Designing an antibody against an ABM domain-containing protein

A methionine on one of the target's helices, touched by the antibody's second heavy-chain loop, was the landmark of this site. The target was an ABM domain-containing protein, and the site also took in a neighboring loop and a strand bearing charged residues.

The target sequence: MTFANVGTLGVKPGHRDEVVAILTRRSTDLDGAGCLSYEVGVSDEHPDTVFVSELWVSAEAHQSSLQLASVQSAIKEAMPLLSGEMGGNRFEVVGSPLRN

The starting antibody Fv: VH: QVQLQQSGPRLVRPSQTLSLTCAISGDSISEPLKAWSWIRQSPSRGLEWLGRTHPQMGGWNDYAVSVKSRITVNPDTSRNQFTLQLNSVTPEDTALYYCARLQSLLRVYDIWGQGTLVTVSS VL: QSALTQPASVSGSPGQSITISCTGTSSYVLKFNPVSWYQQHPDKAPKVLLYEVSKRPSGVSSRFSGSKSGNTASLTISGLQAEDQADYHCSSNTLMLKLVFGGGTKLTVL

Predicted structure:
């Protein structure tokens, strides 16, 4: 069942661009791991927040992807730049008006 | 070889503060993908997670709702250890206390301390 | 009062297979979260048996296996041995990385 992970990452002041750069690196590993989309966003209204929207073929595929060296490297590099504030929701996708 | 070694008093009087220390060897408390927790065990409640510290995420801590008003978990990176302070204890805080390492991405506690039985009584 | 429901006790004879269940509640749903299992012998700290539902750490016998379907996880012990007599705990982390445990299951080997 298609799995969605939508959330926010708090960043330390002045570090949002660095975190965005880390999270937006090109990755061929995610295609093979069952990632269907991975969007990283910002808002002027939230200068210390990075938004993330992910779709995966399953929650298990997402969990397994955390063992990829490229994913762990990005997490290790980003983690010191984060404030520790996090938010979001995970949900089961039940349909789409645009996807079959 | 990673080991967690616990120390602290085993008898605490009601209304006092329970303080325990967990010393880490073979690993660093500052590892970015690891967090460090206190968990206690009693016959009436089984295993009960109390709280954790994650030093690399700005020292971010989180605590169980049941103890949130009384608990502090502090990392000490210079000594490679972390502590539990639980204020205003009652006999219901009598339990076997464990520290444990969380592999944050695997969401598993793979290394546990030896346990410290703390009795709260007059 | 645990957030994950386990049977209080199970029993089996040497050589049999047994299964211990771990069921989430409406407040603590296992569907989107990995599940881990711990074995605890008397007077010992818990030891991880399984993580991410079914993965075994190095040194854990293949007699221990795990599965999850919907909101229920299962630990299966095949070829039951006397030394398997212990308490077994399931665990999961919520989305906010808050840890919850089941109430524990005492396994008796007859």
């Amino acid at each position: 069942m298609t799995f969605a992970n939508v959330g926010t990452l708090g960043v330390k002041p002045g570090h949002r661009d660095e975190v965005v750069a880390i999270l937006t690196r090109r990755s061929t590993d995610l295609d093979g791991a069952g990632c269907l989309s991975y969007e990283v966003g910002v808002s002027d209204e939230h200068p210390d927040t990075v938004f993330v929207s992910e779709l995966w073929v399953s929650a298990e595929a997402h969990q397994s992807s955390l063992q990829l060296a490229s994913v762990q490297s990005a997490i290790k590099e980003a983690m010191p730049l984060l404030s520790g504030e996090m938010g979001g929701n995970r949900f089961e996708v039940v349909g789409s008006p645009l996807r079959n | 070889q990673v080991q967690l070694q616990q120390s602290g008093p085993r008898l605490v009087r009601p209304s006092q503060t329970l303080s325990l220390t967990c010393a880490i060897s073979g690993d660093s408390i500052s590892e970015p993908l690891k967090a460090w927790s206190w968990i206690r065990q009693s016959p009436s409640r089984g295993l009960e997670w109390l709280g954790r510290t994650h030093p690399q995420m700005g020292g971010w801590n989180d605590y169980a709702v049941s103890v949130k008003s009384r608990i502090t978990v502090n990392p000490d990176t210079s000594r490679n250890q972390f502590t539990l302070q639980l204020n205003s204890v009652t006999p219901e805080d009598t339990a076997l206390y464990y520290c444990a390492r969380l592999q944050s991405l695997l969401r598993v506690y793979d290394i546990w301390g030896q346990g410290t039985l703390v009795t709260v009584s007059s | 009062q645990s957030a994950l429901t386990q049977p209080a006790s199970v029993s089996g004879s040497p050589g049999q297979s047994i299964t211990i269940s771990c069921t989430g509640t409406s407040s603590y749903v296992l569907k989107f979260n990995p599940v881990s299992w711990y074995q605890q012998h008397p007077d010992k700290a818990p030891k991880v048996l399984l993580y991410e539902v079914s993965k075994r750490p190095s040194g854990v016998s293949s007699r221990f296996s795990g599965s999850k379907s919907g909101n229920t996880a299962s630990l299966t012990i095949s070829g039951l041995q006397a030394e398997d007599q212990a308490d077994y705990h399931c665990s999961s982390n919520t989305l906010m990385l808050k840890l919850v445990f089941g109430g524990g299951t005492k396994l008796t080997v007859l």

Every structure and binding outcome here was computed, and none was measured. Numbering runs sequentially along each chain.

At the start, heavy-chain H54 and M57 lay against that methionine, target M79. Heavy-chain L33 and L105 covered nearby helical residues, while light-chain K31, F32 and N33 met the target strand from R90 to E92. Each round edited the incumbent, the best design so far.

Round 1 examined heavy-chain L106S with light-chain N33W/P34H, and the result was a large loss in predicted binding. Light-chain N33 had hydrogen-bonded to target R90, while the other two positions only grazed the region around target Q63. The variant could not be placed reliably, so crowding by the tryptophan remained a guess.

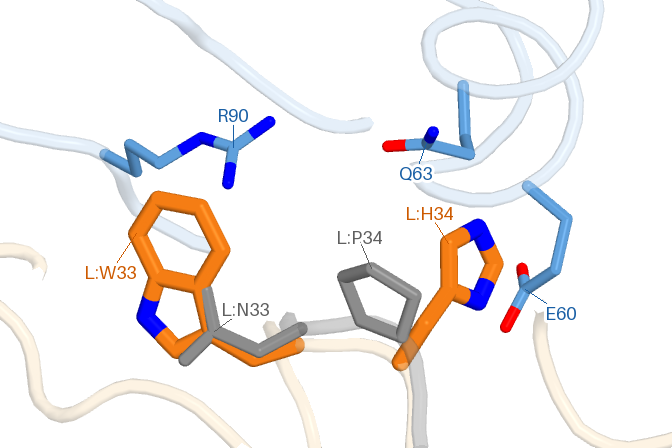
Light-chain N33W/P34H laid onto the earlier pose, with old side chains gray, new ones orange, and target E60, Q63 and R90 blue. Dashes in these pictures mark polar contacts in a single prediction; the text goes by what most predictions agree on, which may be fewer bonds.

With heavy-chain W60K included in round 2, the binder was predicted to track the incumbent closely. The tryptophan had rested on target G84 and M86, whereas lysine formed a salt bridge with target E85. Charge pairing apparently made up for the lost packing, and W60 stayed.

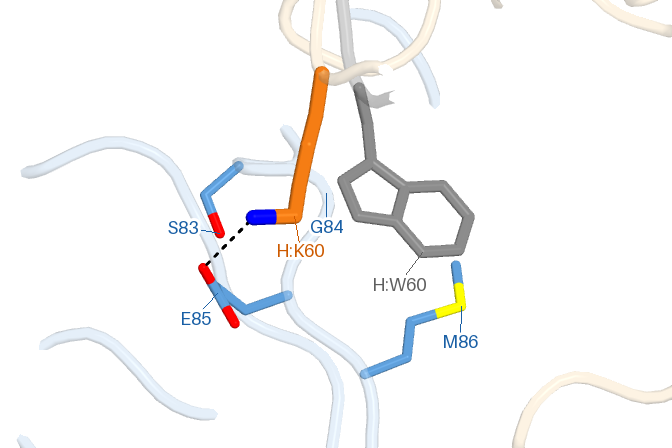
Heavy-chain W60K beside target S83, G84, E85 and M86.

In round 3, heavy-chain Q56F/M57L left the antibody a weaker predicted binder. Phenylalanine settled onto target M79 and P80, which glutamine had only brushed. But leucine gave up the methionine's reach to target G84 and M86, and heavy-chain H54 came off M79, perhaps costing more than the ring gained.

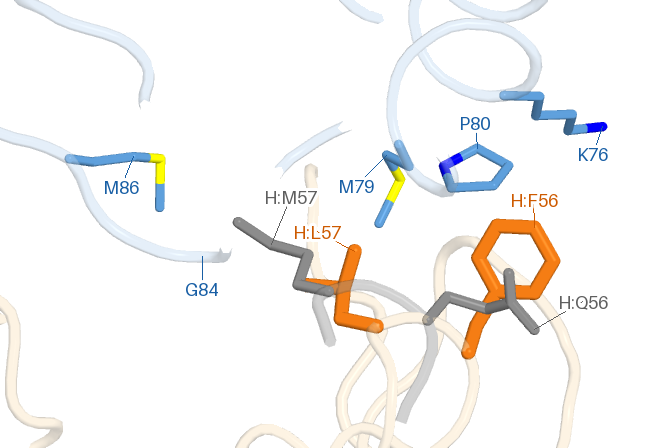
Heavy-chain Q56F/M57L with target K76, M79, P80, G84 and M86.

Round 4 tested heavy-chain M57L/S104L with light-chain L95N, and the result was a predicted gain, making this the incumbent. Heavy-chain L57 kept target M79 and traded G84 and M86 for L82, a natural partner for an aliphatic side chain. Heavy-chain L104 newly grazed M79, heavy-chain L33 picked up target Q72, and light-chain position 95 still only skimmed target R90. No single edit could take the credit.

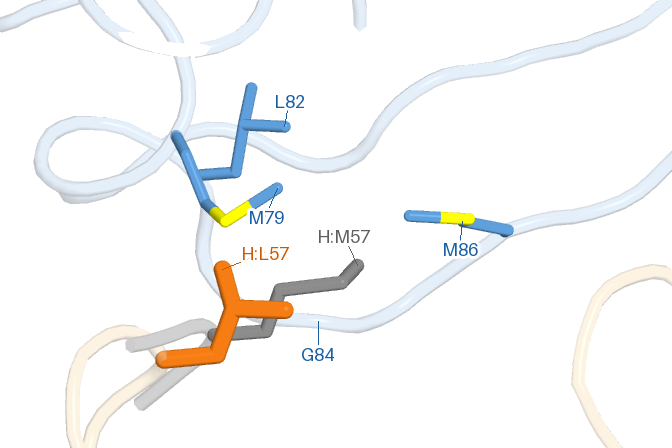
Heavy-chain M57L with target M79, L82, G84 and M86.

Carrying heavy-chain W60K in round 5, the binder was expected to stay level with the incumbent. A salt bridge to target E85 replaced the tryptophan's packing and its hydrogen bond to the target G84 backbone, while heavy-chain L57 reached target M86. The trade again looked even and was not kept.

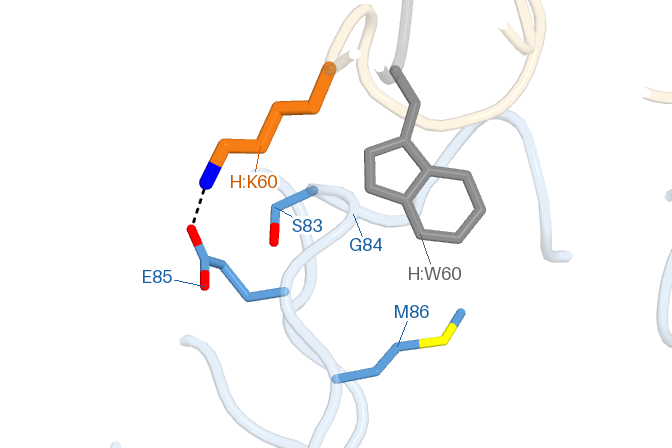
Heavy-chain W60K near target S83, G84, E85 and M86.

In round 6, heavy-chain G59T made the antibody a stronger predicted binder and was carried forward. Neither residue held a steady target contact, but heavy-chain Q56 gained packing against target P80 and a hydrogen bond from its backbone to target K12. Threonine allows fewer backbone shapes than glycine, so it may have helped by shaping the loop.

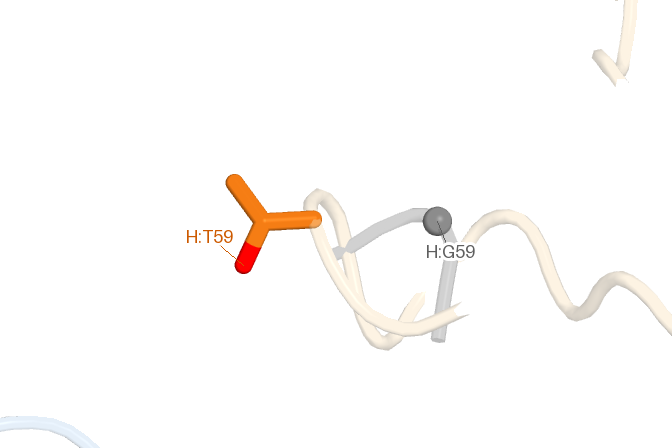
Heavy-chain G59T, with the old binder laid onto the new pose and no target residue close enough to draw.

Round 7 examined heavy-chain L105T with light-chain N33R/E52Q, and modelled binding fell steeply. Threonine added hydrogen bonds to target Q67 but lost the leucine's contact with target Q72 and I75. The light-chain edits removed hydrogen bonds to target R90 and Q63, and put a positive charge near R90. Any of these could have contributed.

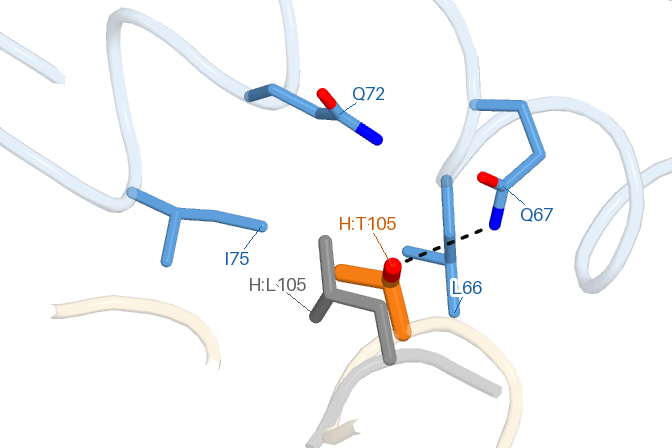
Heavy-chain L105T with target L66, Q67, Q72 and I75.

With light-chain F32Y in round 8, the binder was predicted to underperform the incumbent. Tyrosine lay against the same target residues, F3, R90, F91 and E92, but its backbone no longer hydrogen-bonded to R90. Making room for the hydroxyl may have nudged the backbone out of position.

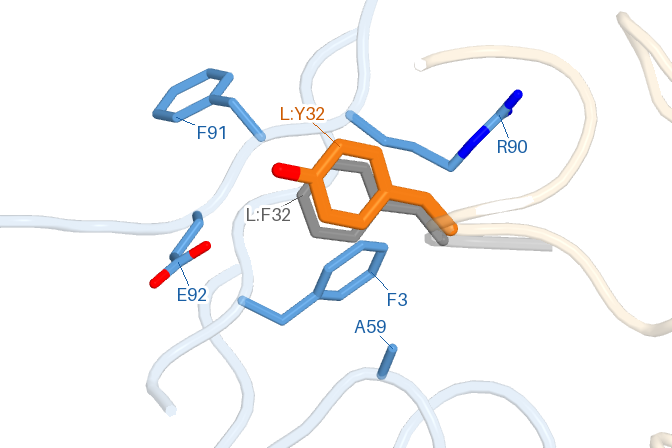
Light-chain F32Y among target F3, A59, R90, F91 and E92.

In round 9, heavy-chain L33Y/Q56V left a far weaker predicted binder. L33 had fitted against target Q72, I75 and K76, and Q56 had engaged target K12 and P80. Tyrosine may have been too bulky for that helix face, but there was no trustworthy pose in which to check.

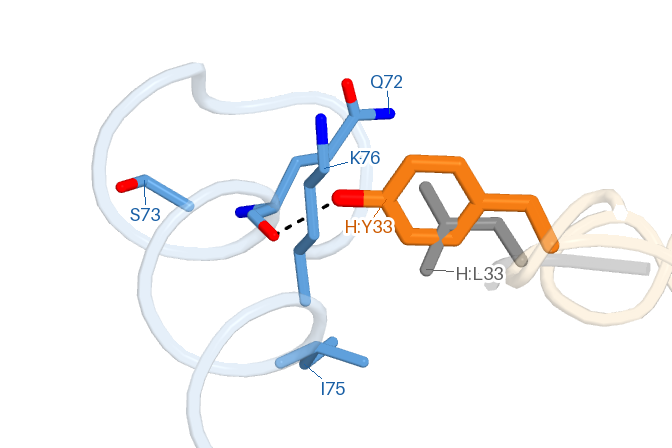
Heavy-chain L33Y with target Q72, S73, I75 and K76.

Round 10 tested heavy-chain W60K with light-chain N93G, and the result was a predicted gain, so both joined the incumbent. Where tryptophan had touched only target G84, lysine also lay against target S83. Heavy-chain T59 and K60 both formed backbone-to-backbone hydrogen bonds with S83, and heavy-chain N61 bonded to target E85, although heavy-chain L57 left target M79.

Light-chain position 93 had no steady contact before or after. Since W60K alone had twice been neutral, the gain might have come indirectly from N93G, or from lysine acting together with it or the earlier G59T.

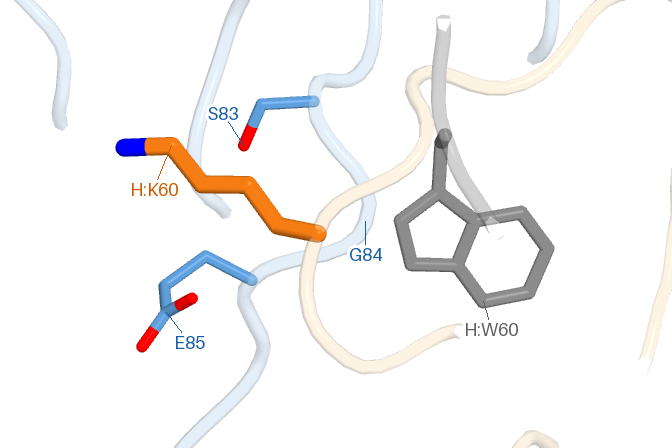
Heavy-chain W60K by target S83, G84 and E85, with the old binder laid onto the new pose.

With heavy-chain Q56W/R107W in round 11, the binder was expected to fall far behind the incumbent. W56 spread over target K76, M79 and P80 but lost the bond to K12, and W107 removed a like charge near target R90 without finding a contact. Heavy-chain L57 regained M79, yet H54 lost it and L33 lost target Q72 and I75, suggesting that the added bulk displaced its neighbors.

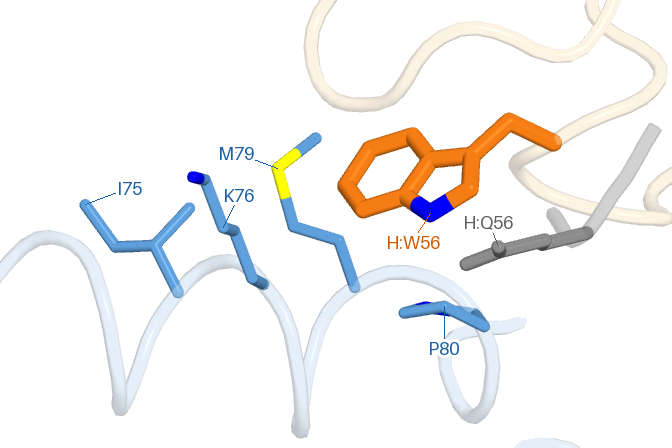
Heavy-chain Q56W with target I75, K76, M79 and P80.

In round 12, light-chain F32E left an about equally good predicted binder and was not kept. Glutamate retained the backbone bond to target R90 and packing against R90 and F91. It also lost target F3, sat near the like-charged target E92 and cost light-chain N33 its bond to R90. The contacts did not explain why this mattered so little.

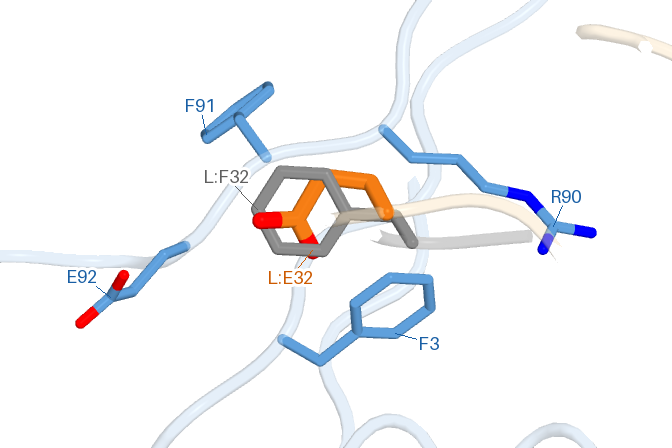
Light-chain F32E with target F3, R90, F91 and E92.

Round 13 examined heavy-chain P32K/K60N, and the result was predicted parity, so the incumbent stood. Lysine touched target K76 as proline had. Asparagine kept the backbone pairing with target S83 and added a hydrogen bond to target E85, while light-chain M96 reached target M79, with no evident net benefit.

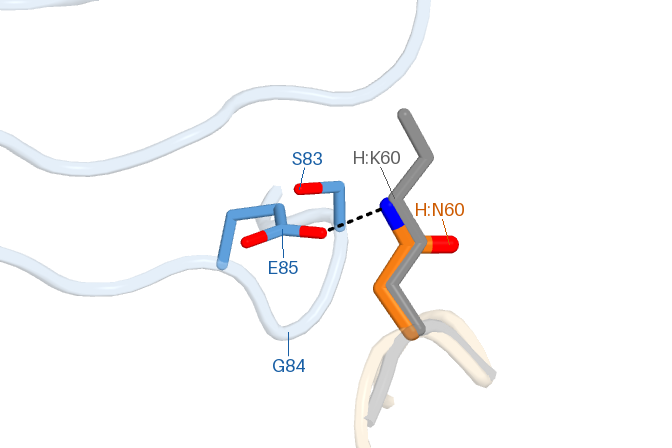
Heavy-chain K60N beside target S83, G84 and E85.

With heavy-chain H54N/Q56I/K60R in round 14, the binder was predicted to trail the incumbent badly. N54 lost target M79, I56 shifted from target K12 and P80 to M79 and L82, and R60 lost its hold on target S83 and G84. Heavy-chain L57 and G58 also let go of L82, so much of CDR-H2 seemed to have peeled away.

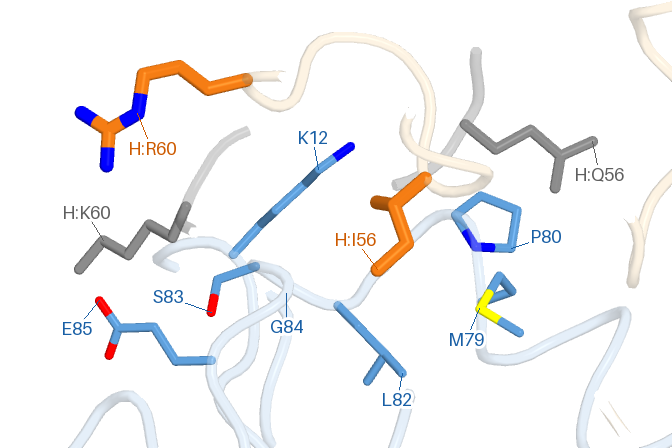
Heavy-chain Q56I/K60R with target K12, M79, P80, L82, S83, G84 and E85.

In round 15, heavy-chain L106Y left predicted binding about the same, and leucine stayed. Tyrosine turned a glancing contact with target Q67 into packing and a hydrogen bond. Such a bond can merely replace one with water, which might explain the tie.

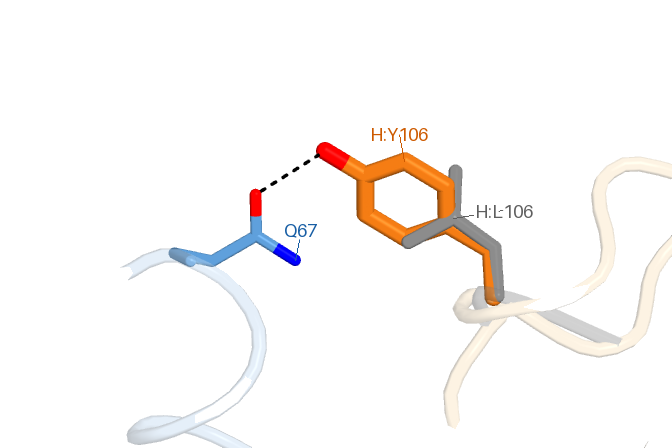
Heavy-chain L106Y beside target Q67.

Round 16 tested light-chain F32M, and the computed result was parity, leaving F32 in place. Methionine lost target E92 but kept F3, R90 and F91, along with the backbone bond to R90. Both tolerated replacements preserved that bond and tyrosine did not, suggesting it mattered more than an aromatic ring.

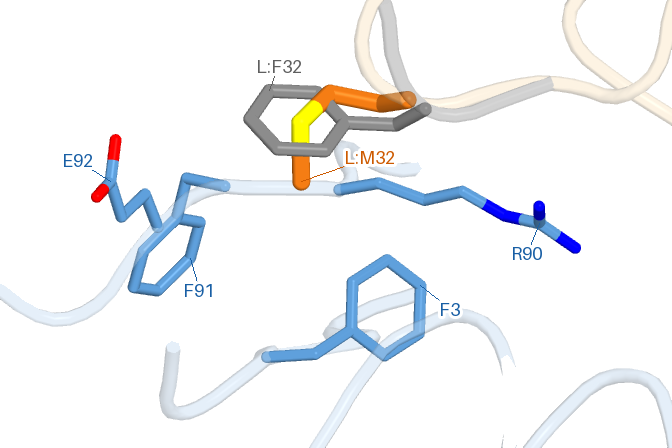
Light-chain F32M with target F3, R90, F91 and E92.

With heavy-chain K60V/R107L and light-chain K31R in round 17, the binder was expected to match the incumbent, which was retained. Valine preserved the backbone pairing with target S83, and light-chain R31 preserved the salt bridge to target E92. Heavy-chain L57 regained target M79, and heavy-chain N61 switched its bond from target E85 to the G84 backbone. Removing the positive charge near target R90 brought no visible benefit in this combination.

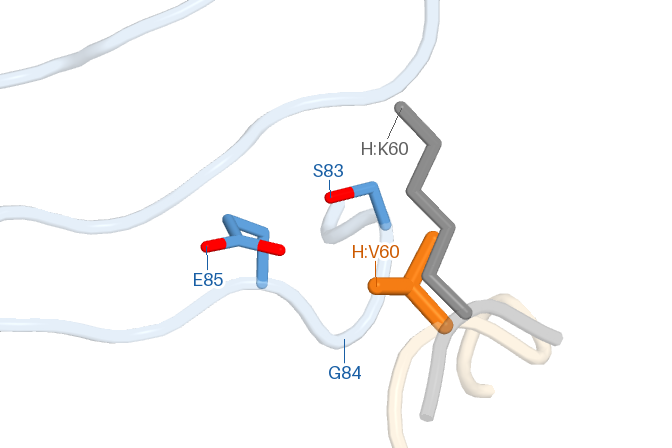
Heavy-chain K60V beside target S83, G84 and E85.

The best design overall came from round 10 and was predicted to bind far better than the start. It carried heavy-chain M57L/G59T/W60K/S104L and light-chain N93G/L95N.

Its sequence: VH: QVQLQQSGPRLVRPSQTLSLTCAISGDSISEPLKAWSWIRQSPSRGLEWLGRTHPQLGTKNDYAVSVKSRITVNPDTSRNQFTLQLNSVTPEDTALYYCARLQLLLRVYDIWGQGTLVTVSS VL: QSALTQPASVSGSPGQSITISCTGTSSYVLKFNPVSWYQQHPDKAPKVLLYEVSKRPSGVSSRFSGSKSGNTASLTISGLQAEDQADYHCSSGTNMLKLVFGGGTKLTVL

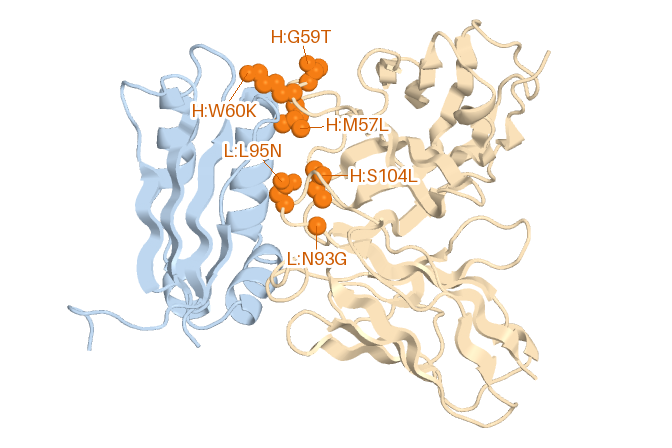
The whole final complex, with the target pale blue, the binder pale orange and side chains that differ from the start as orange spheres.

The predictions favored a CDR-H2 whose backbone, at heavy-chain positions 58 to 60, paired with target L82 and S83. Threonine beat glycine at 59. Lysine, asparagine and valine at 60 all supported the pairing, though a combination containing arginine lost it. Along the target's helices, the favored design kept aliphatic heavy-chain L33 and L105 against target I75, heavy-chain H54 on target M79, and polar heavy-chain Q56 by target K12 and P80.

On the light chain, the predictions favored a positive residue at 31 facing target E92, and a residue at 32 that preserved the backbone bond to target R90, as phenylalanine, methionine and glutamate did. Light-chain N33 and E52 supplied hydrogen bonds to target R90 and Q63. The predictions argued against tyrosine at light-chain 32 and, less certainly because these edits came in groups, against hydrophobic residues at heavy-chain 56, large ones at light-chain 33, and replacing heavy-chain L33 or L105.